# Reading an Antibody Interface: Substitutions against an Archaeal YhbY Family Protein

The target is a YhbY family RNA-binding protein from Archaea, and the sequence shown may be a single domain of it. The binder is an antibody Fv, made of a heavy and a light variable domain. Every structure and every statement about binding below is computed from models, and none has been tested at the bench. Residues are numbered sequentially along each chain, not by an antibody numbering scheme.

Target sequence: MPKKPAPAPLSHHQLEPALRIGKAGITEETIKKLTHILKKNKTVKVKFLASAIQDNKKQLAEQLADSTNTKIVHRVGFVVVLARKS

Parent sequence at the outset: VH: EVQLQQSGADLVKPGASVKLSCTASGFTSTSYSMHWVKQRPEQGLEWIGRIDISDLETKYDPKFQGKATITTDTSSNTAYLQLSSLTSEDTAVYYCASTNGRVLKYMDYWGQGTSVTVSS VL: DIQMTQSPASLSASVGETVTITCRASGNIQIFLAWYQQKQGKSPQLLVYSAFRLADGVPSRFSGSGSGTQYSLKINSLQPEDFGSYYCQHFYNEPLTFGGGTKLEIK

Co-folded model of the target and the binder:
């Protein structure tokens, strides 16, 4: 059965994470990559692997947003979507 | 603008207690944390603990458990640090510092410090 | 609990020089690190948060870098108003421990 694609402003980014964060956690390179992506895209989807988050999902999401000067527009499970503030 | 105003210097005797105050103004959120930091002469900064203003939860560095008690009076936007059983090791400047409604606990704002001197 | 090892403990430099101060964490604190400046007789002030983000009003001659367990604060073109003490602090988990500090004296 073919699935109807949902209308979305950034269809590929909404379906697949632009970045996965693993055991090393958030690094300086993580933020550089996100900042680069955010220059070209209003939003970015980030997935934390289970090894990355142990006990602090909200703190990690806030750190990403704070470090990239973005807002969190969606947070469910291990996935965070960040958007440029303007 | 956020401002933290601390109580004046104290000279106290060993074995006594002291209660320091920190009054906050200028917060645009009703949800922030107030932290207390100790600085002995010739030594660095030590985190004592904090209180979350929204739910009054406290956390302490284990080395200050039993020494320090952090409380608040939300009607006056004032946080308190009580130090008990004072010794010469408690002679220090004590700072209050805050984070503005965030889960991230870096300290955006600092009070001017309160000097406590414990002497016989 | 995570310990922060800061170096050097003291440092002298001339106006116009570039200096670097380092902190090492005993465990992975990712980018949950802040730098504070404390001028003689004053309260600490936030310089850098999230390892490399400048606080509002901090001159661009300051820069932070690092992640994981190794962090640096760099001051380019040192100015007379930059002397004082510098502290790192992690905010990965509680207790929120500070480094031992660096006293920067300007010749």
């Amino acid at each position: 059965m073919p699935k109807k694609p949902a209308p979305a402003p950034l269809s590929h980014h909404q379906l697949e994470p632009a970045l996965r964060i693993g055991k090393a956690g958030i690094t300086e390179e993580t933020i550089k990559k996100l900042t680069h992506i955010l220059k070209k895209n209003k939003t970015v989807k980030v997935k934390f692997l289970a090894s990355a988050i142990q006990d602090n999902k909200k703190q990690l999401a806030e750190q990403l947003a704070d470090s990239t000067n973005t807002k969190i527009v969606h947070r469910v499970g291990f996935v965070v979507v960040l958007a440029r503030k303007s | 603008e956020v401002q933290l105003q601390q109580s004046g210097a104290d000279l106290v005797k060993p074995g006594a207690s002291v209660k320091l105050s920190c009054t906050a103004s200028g917060f645009t959120s009703t949800s922030y944390s107030m932290h207390w930091v100790k600085q002995r002469p010739e030594q660095g900064l030590e985190w004592i603990g904090r209180i979350d203003i929204s739910d009054l939860e406290t956390k302490y560095d284990p080395k200050f458990q039993g020494k320090a008690t952090i409380t608040t009076d939300t009607s006056s936007n004032t946080a308190y640090l009580q130090l008990s059983s004072l010794t010469s090791e408690d002679t220090a400047v004590y700072y209050c510092a805050s984070t503005n409604g965030r889960v991230l606990k870096y300290m955006d704002y600092w009070g001017q410090g309160t000097s406590v001197t414990v002497s016989s | 609990d995570i310990q922060m090892t800061q170096s050097p403990a003291s440092l002298s430099a001339s106006v116009g020089e570039t200096v670097t101060i380092t902190c090492r964490a005993s465990g992975n604190i990712q980018i949950f690190l802040a730098w504070y400046q404390q001028k003689q007789g004053k309260s600490p002030q936030l310089l850098v948060y999230s390892a490399f983000r400048l606080a509002d009003g901090v001159p661009s001659r300051f820069s932070g870098s690092g992640s994981g367990t190794q962090y640096s604060l760099k001051i380019n073109s040192l100015q007379p108003e930059d002397f004082g003490s510098y502290y790192c602090q992690h905010f990965y988990n509680e207790p929120l421990t500070f480094g031992g500090g660096t006293k920067l004296e300007i010749k």

The target's site combines loops and helices. One side is formed by the loop K23 to T27 and the helix residues E28 and I31, where I26 and I31 offer greasy surface. The other is a helical stretch running from K58 through Q59, L60, E62 and Q63 to D66, S67 and T68, which is largely polar and carries both charges. In the starting model, the light chain covers the loop and reaches across to the second stretch, while CDR-H3 of the heavy chain lies along K58, E62, Q63 and D66.

Each mutant below is compared with the parent sequence, meaning the best design so far. Before reading on in each section, try to guess the outcome from the old residue's contacts.

## Light Q30G

Q30 sits in CDR-L1. Its side chain lies against the target's G25 and I26 and hydrogen-bonds to the backbone of I26. The substitution replaces it with glycine.

What Q30G produces, where the target is concerned, is much weaker predicted binding, so the parent sequence stands. The model gives G30 no reliable placement against the target. The likely reason is simple: glycine has no side chain with which to fill the space or make the hydrogen bond.

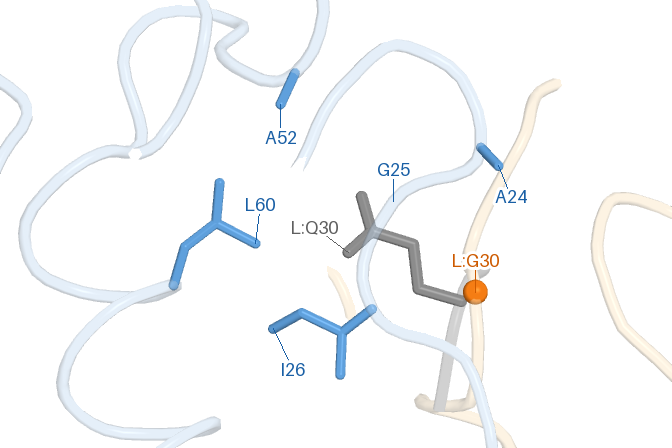
Light Q30G, with the old side chain in gray, the new one in orange and target residues A24, G25, I26, A52 and L60 in blue. Here and below, any dashes link polar atoms that lie close in one sampled model; some don't hold up in repeat predictions, and the text doesn't count them.

## Light R53N

R53, in CDR-L2, rests on the target's S67, and its side chain hydrogen-bonds to that residue's backbone. Asparagine is also polar, but shorter and uncharged.

The R53N variant is no different from the parent sequence in predicted binding, and it is not carried forward. N53 keeps only a marginal contact with S67. The arginine's contact therefore seems to contribute little here, perhaps because S67 offers no charge for it to pair with.

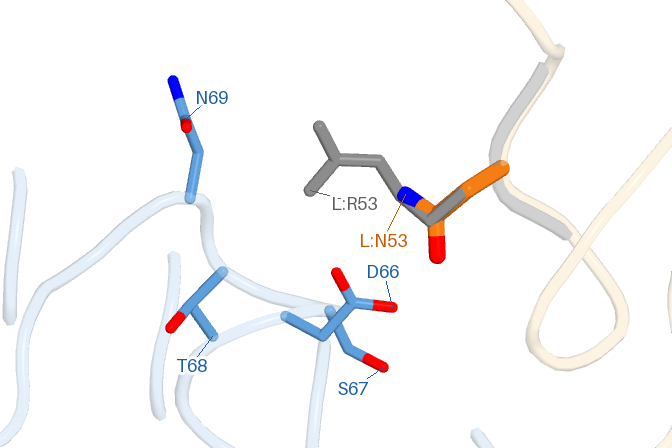
Light R53N beside target residues D66, S67, T68 and N69.

## Heavy Y106L

Y106 is in CDR-H3, where it hydrogen-bonds to the target's D66. Leucine is hydrophobic and cannot form that bond through its side chain.

The Y106L variant is likely to bind the target far less avidly than the parent sequence, which is kept. L106 has no lasting contact with the target. The rest of the loop changes too: heavy V103 leaves K58 and E62 for D66, and heavy L104 loses Q63. A plausible reading is that an acidic residue such as D66 needs a polar partner, which leucine is not.

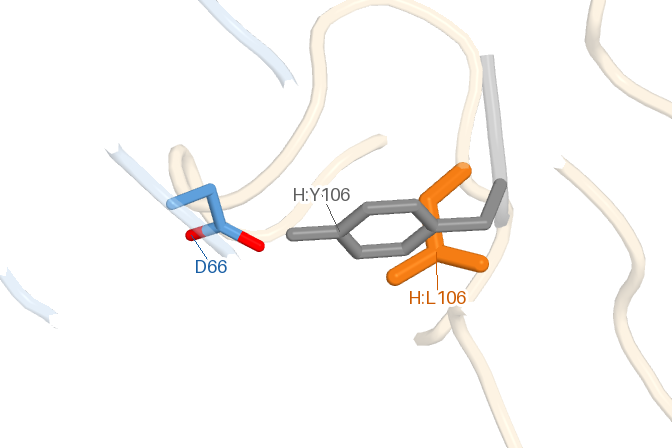
Heavy Y106L beside target residue D66.

## Heavy V103R

V103, also in CDR-H3, lies against the target's K58 and E62. Arginine is much longer and brings a positive charge to a place where the target shows one charge of each sign.

Should V103R be made, recognition of the target is predicted to improve, and this mutant becomes the new parent sequence. R103 still touches K58 and E62, and its charge sits uncomfortably close to that of K58. The contact list hardly changes, so it explains the gain only in part. The longer side chain may simply cover this patch better than valine does.

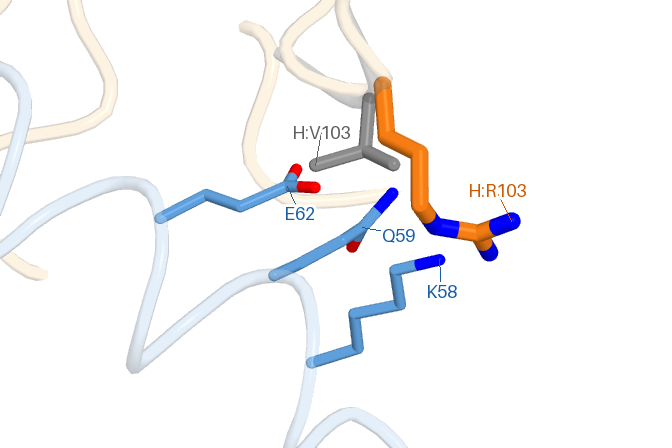
Heavy V103R beside target residues K58, Q59 and E62.

## Light Y92F

Y92 belongs to CDR-L3 and, in the current parent model, hydrogen-bonds to the target's Q54. Phenylalanine keeps the aromatic ring and drops the hydroxyl.

In silico, Y92F should not alter affinity for the target, and the parent sequence stays as it is. F92 instead makes a hydrogen bond from its own backbone to Q59. The tyrosine's hydroxyl is probably dispensable, since the ring and the backbone both remain.

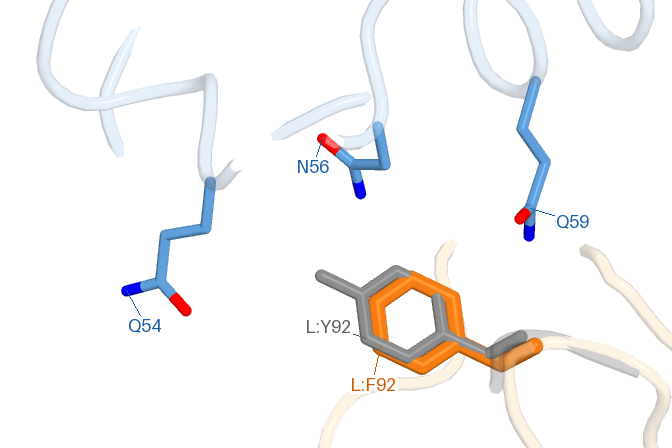
Light Y92F beside target residues Q54, N56 and Q59.

## Light F52L

F52, in CDR-L2, lies against the target's E28. Leucine is smaller and aliphatic rather than aromatic.

What F52L produces, where the target is concerned, is tighter predicted binding, and the substitution is carried forward. L52 keeps E28 and adds the target's I31. Elsewhere, heavy R103 now forms a salt bridge with E62, while heavy L104 loses Q63. The new contact between two aliphatic side chains, L52 and I31, offers a reasonable explanation, though the salt bridge may also play a part.

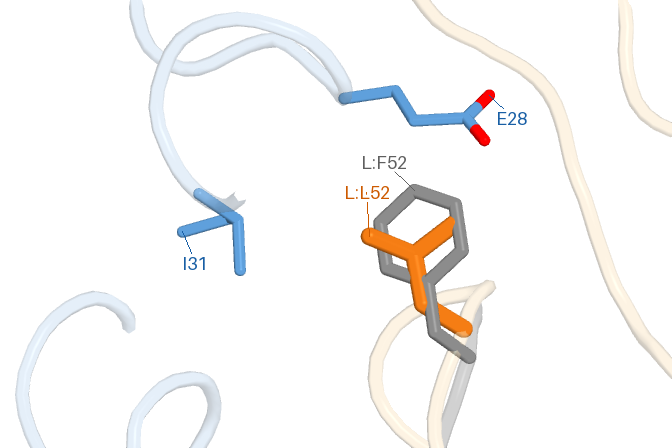
Light F52L beside target residues E28 and I31.

## Light I31L + F32M + F91Y

Three light-chain substitutions come together. In CDR-L1, I31 nestles against the target's I26, T27, I31 and Q63 and hydrogen-bonds to Q63 through its backbone. Its neighbor F32 covers Q59, L60 and Q63. In CDR-L3, F91 only grazes Q59 and Q63.

The I31L + F32M + F91Y variant is, by prediction, a stronger binder than the parent sequence, and all three substitutions are kept. L31 holds I26, T27 and I31 but gives up Q63. M32 retains Q59 and Q63 without L60, and Y91 remains marginal. Light S50 gains contact with S67. The contacts do not explain the improvement, and the group gives no way to say which substitution matters.

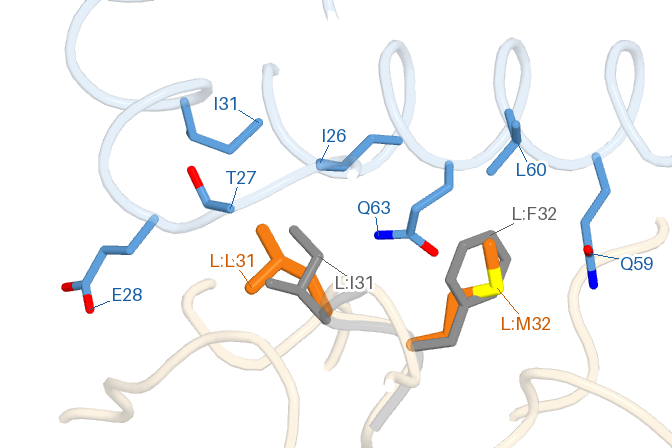
Light I31L and F32M beside target residues I26, T27, E28, I31, Q59, L60 and Q63.

## Heavy T30N + R103E, light L31G

Heavy T30, in CDR-H1, has no lasting contact with the target. Heavy R103 lies against E62, bridges to it, and sits near the like charge of K58. Light L31 covers the target's I26, T27 and I31. The mutant changes these to asparagine, glutamate and glycine.

This triple mutant is likely to bind the target less avidly than the parent sequence, which is retained. N30 still makes no steady contact. E103 touches K58, Q59 and E62 and adds a backbone hydrogen bond to E62. G31 keeps only a backbone hydrogen bond to Q63. Heavy R102 gains salt bridges to E62 and D66, but heavy Y106 loses D66 altogether, as does heavy L104. Losing the hydrophobic side chain at light 31 may well hurt, but this mutant does not isolate it.

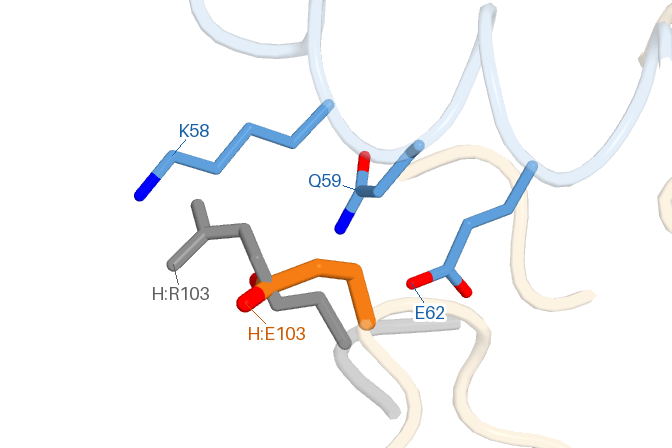
Heavy R103E beside target residues K58, Q59 and E62, with the old binder laid onto the new pose.

## Light Q30P + L31Y + Y49S

Light Q30 touches the target's G25 and hydrogen-bonds to the backbone of I26. Light L31 covers I26, T27 and I31, and Y49, a framework residue, lies against D66. They become proline, tyrosine and serine.

Should Q30P + L31Y + Y49S be made, recognition of the target is predicted to deteriorate badly, so none of the three is adopted. P30 merely grazes Q63. Y31 keeps I26 and T27 and hydrogen-bonds to the backbone of E28, and S49 hydrogen-bonds to D66. Meanwhile light N28 loses its bond to A24, and light L52 loses I31. Proline's side chain cannot replace glutamine's hydrogen bond, which is a likely part of the problem, although the three effects cannot be separated.

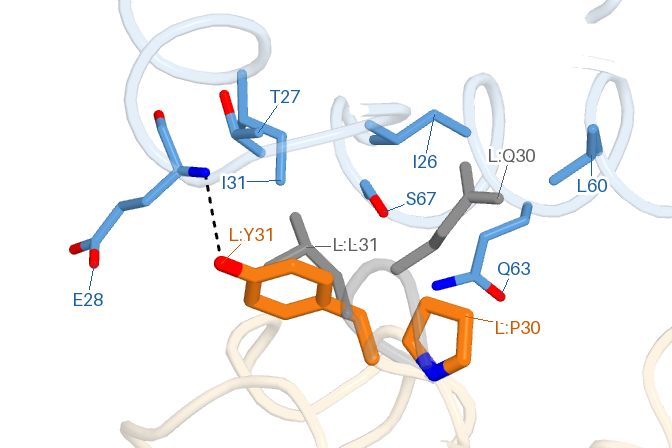
Light L31Y and Q30P beside target residues I26, T27, E28, I31, L60, Q63 and S67.

## Heavy R103P, light L52F + Y91F

Heavy R103 again holds E62 by contact and salt bridge. Light L52 touches the target's E28 and I31, and light Y91 makes only marginal contact with Q59 and Q63. The replacements are proline and two phenylalanines.

In silico, this combination should lower affinity for the target, and the parent sequence remains. P103 touches only E62. F52 keeps both E28 and I31, and F91 gains a backbone hydrogen bond to Q59. Light S50 loses S67, while light Y92 picks up a hydrogen bond to N56. Proline is short and reaches less of the K58 and E62 patch, which may contribute, but the mutant cannot assign the loss to one position.

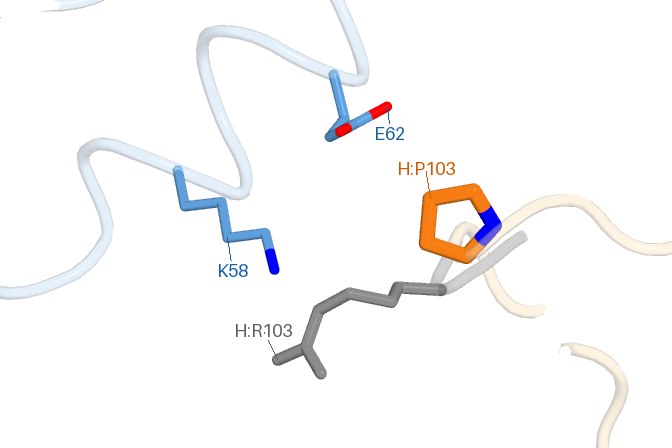
Heavy R103P beside target residues K58 and E62.

## Light Y91F

This mutant takes one substitution from the previous group alone. Y91 grazes the target's Q59 and Q63, and phenylalanine removes its hydroxyl.

What Y91F produces, where the target is concerned, is unaltered binding, by prediction, and the parent sequence keeps its tyrosine. F91 makes a backbone hydrogen bond to Q59, while light S50 loses S67. With so little contact at stake, the hydroxyl probably matters little.

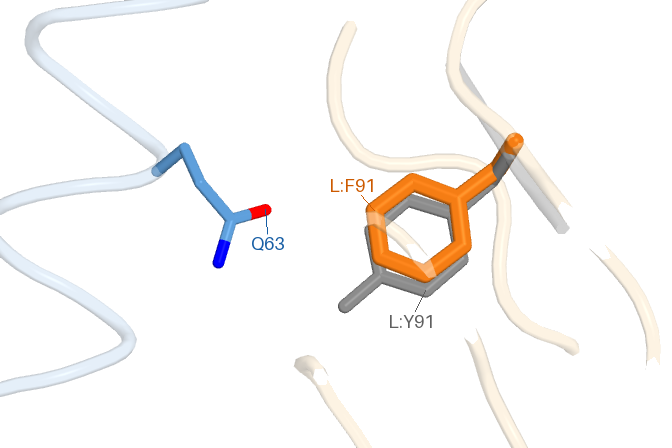
Light Y91F beside target residue Q63.

## Light L52N + Y91N + Y92A

Light L52 touches the target's E28 and I31, Y91 is marginal, and Y92 hydrogen-bonds to Q59 through its backbone. Two positions become asparagine and the third alanine.

The L52N + Y91N + Y92A variant is predicted to be a far weaker binder than the parent sequence, and it is set aside. N52 hydrogen-bonds to E28 but no longer meets I31. N91 stays marginal, and the backbone of A92 bonds to N56 instead of Q59. In CDR-H3, R103 loses its salt bridge to E62 and Y106 its hydrogen bond to D66, though heavy K105 now touches E62 and Q63. Polar asparagine is a poor match for the hydrophobic I31, which may account for some of the loss.

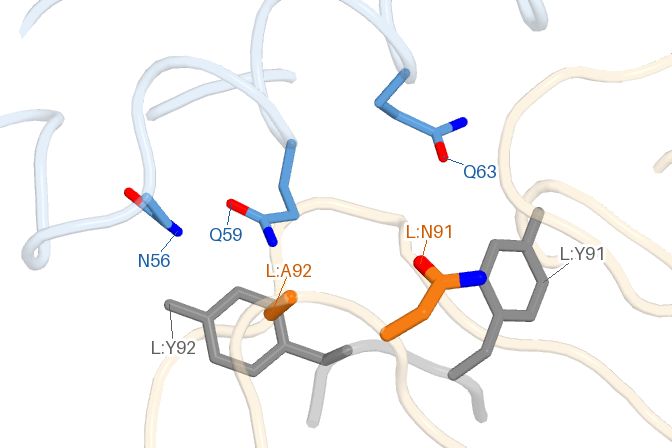
Light Y92A and Y91N beside target residues N56, Q59 and Q63.

## Light S50T

S50, in CDR-L2, hydrogen-bonds to the target's Q63 and D66 and touches S67. Threonine keeps the hydroxyl and adds a methyl group.

The S50T variant is likely to bind the target about as well as the parent sequence, which is unchanged. T50 lies against D66 and S67 but loses both hydrogen bonds. Light Q30 and L31 each gain a backbone hydrogen bond to Q63, which may offset that loss.

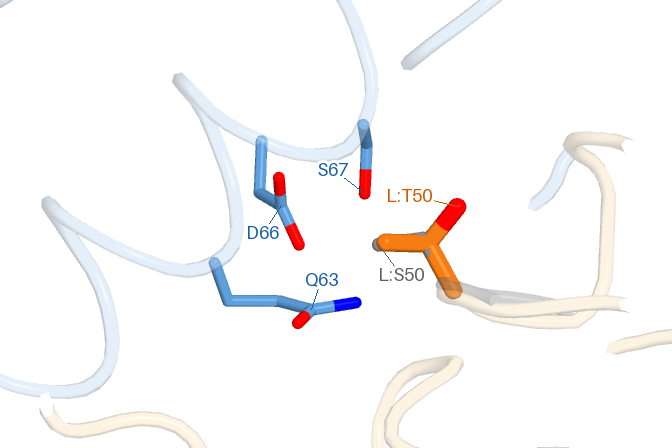
Light S50T beside target residues Q63, D66 and S67.

## Heavy R103Y

R103 returns, this time alone. It contacts and bridges to the target's E62, near K58. Tyrosine gives up the charge for a broad aromatic ring.

Should R103Y be made, recognition of the target is predicted to continue unaltered, and the arginine stays. Y103 covers K58, Q59 and E62 and adds a backbone hydrogen bond to Q59. Heavy L104 regains Q63, while heavy Y106 and light S50 lose their contacts with D66 and S67 respectively, though S50 and Y106 keep their hydrogen bonds to D66. The ring's wide contact probably compensates for the missing salt bridge.

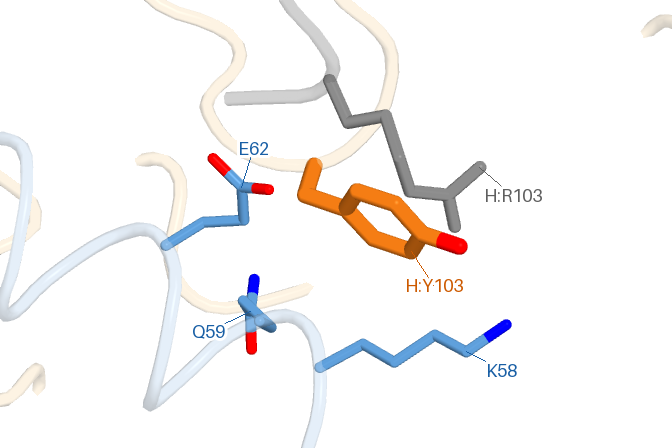
Heavy R103Y beside target residues K58, Q59 and E62.

## Heavy R103E

The same arginine now becomes glutamate, with no other change. This reverses the charge facing the target's K58 and E62.

In silico, R103E should not alter affinity for the target, and the parent sequence stands. E103 touches both K58 and E62, heavy L104 regains Q63, and light S50 loses S67. Since the patch holds both charges, either sign probably finds one favorable and one unfavorable neighbor. The result also suggests that R103E alone does not explain the weaker triple mutant that contained it.

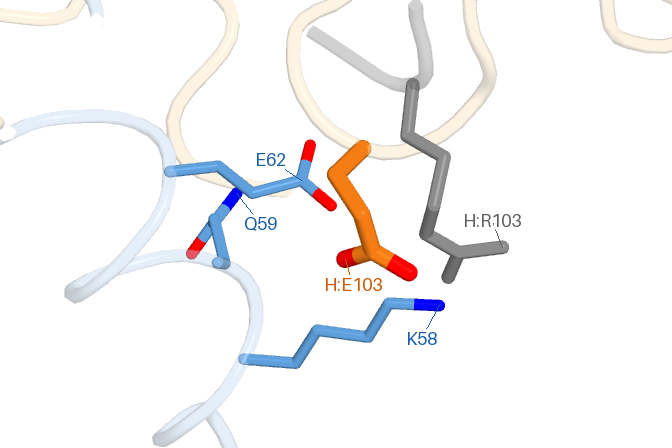
Heavy R103E beside target residues K58, Q59 and E62.

## Light Y49L + S50N + R53Y

Framework Y49 lies against the target's D66. In CDR-L2, S50 hydrogen-bonds to Q63 and D66 and touches S67, and R53 rests on S67 and N69. They become leucine, asparagine and tyrosine.

What Y49L + S50N + R53Y produces, where the target is concerned, is weaker predicted binding, and the parent sequence is retained. L49 only grazes D66. N50 keeps its hydrogen bond to D66, and Y53 hydrogen-bonds to the backbone of S67. Heavy L104 and Y106 lose contact with D66, though Y106 keeps its hydrogen bond, and light L52 loses I31. Hydrophobic leucine is a poor neighbor for acidic D66, a possible cause that the grouping leaves unproven.

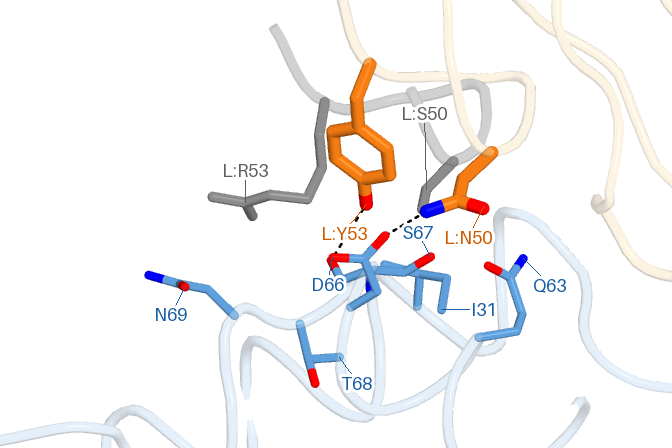
Light S50N and R53Y beside target residues I31, Q63, D66, S67, T68 and N69.

## The best design

The overall best is the parent sequence established by light I31L + F32M + F91Y. It carries those three substitutions together with heavy V103R and light F52L, and it is predicted to bind far better than the starting design.

Best design: VH: EVQLQQSGADLVKPGASVKLSCTASGFTSTSYSMHWVKQRPEQGLEWIGRIDISDLETKYDPKFQGKATITTDTSSNTAYLQLSSLTSEDTAVYYCASTNGRRLKYMDYWGQGTSVTVSS VL: DIQMTQSPASLSASVGETVTITCRASGNIQLMLAWYQQKQGKSPQLLVYSALRLADGVPSRFSGSGSGTQYSLKINSLQPEDFGSYYCQHYYNEPLTFGGGTKLEIK

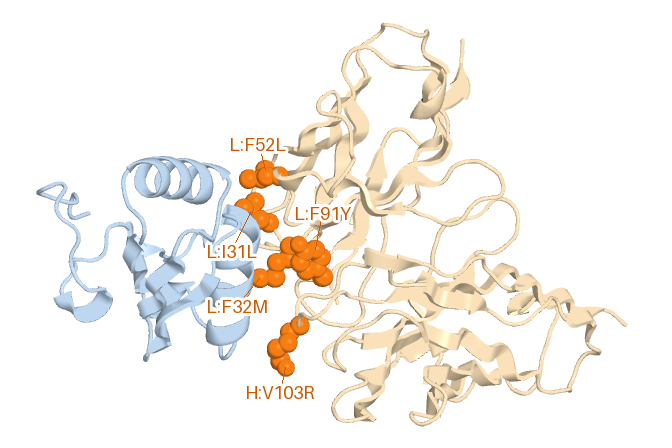
The whole final complex, with the target in pale blue, the binder in pale orange and the side chains that differ from the start as orange spheres.

## What this target wants from a binder

The predictions favor two polar anchors. Light 30 should keep glutamine, whose side chain reaches the backbone of I26: glycine alone is very costly, and proline appears in a group that fares just as badly. Heavy 106 should keep tyrosine to hydrogen-bond with D66, since leucine loses that contact and much predicted affinity.

Against the target's I26 and I31, the light chain does best with aliphatic side chains. Leucine is favored over phenylalanine at light 52, and asparagine there belongs to a much weaker group. Leucine also serves well at light 31, though its advantage over isoleucine is never isolated, and glycine and tyrosine there are seen only in weaker combinations. Methionine at light 32 is likewise untested alone.

At heavy 103, facing K58 and E62, reach seems to matter more than charge. Arginine improves on valine, and glutamate and tyrosine match arginine, while proline appears only in a weaker group.

Other positions are forgiving of modest change: light S50T, Y91F and Y92F are all predicted to be neutral, as is R53N in the starting design. That tolerance has limits, because larger changes at these positions occur in weaker groups. Light Y49 is best left alone until its replacements are tested singly. Above all, the predictions advise against removing the side chain at light 30 or the polar group at heavy 106.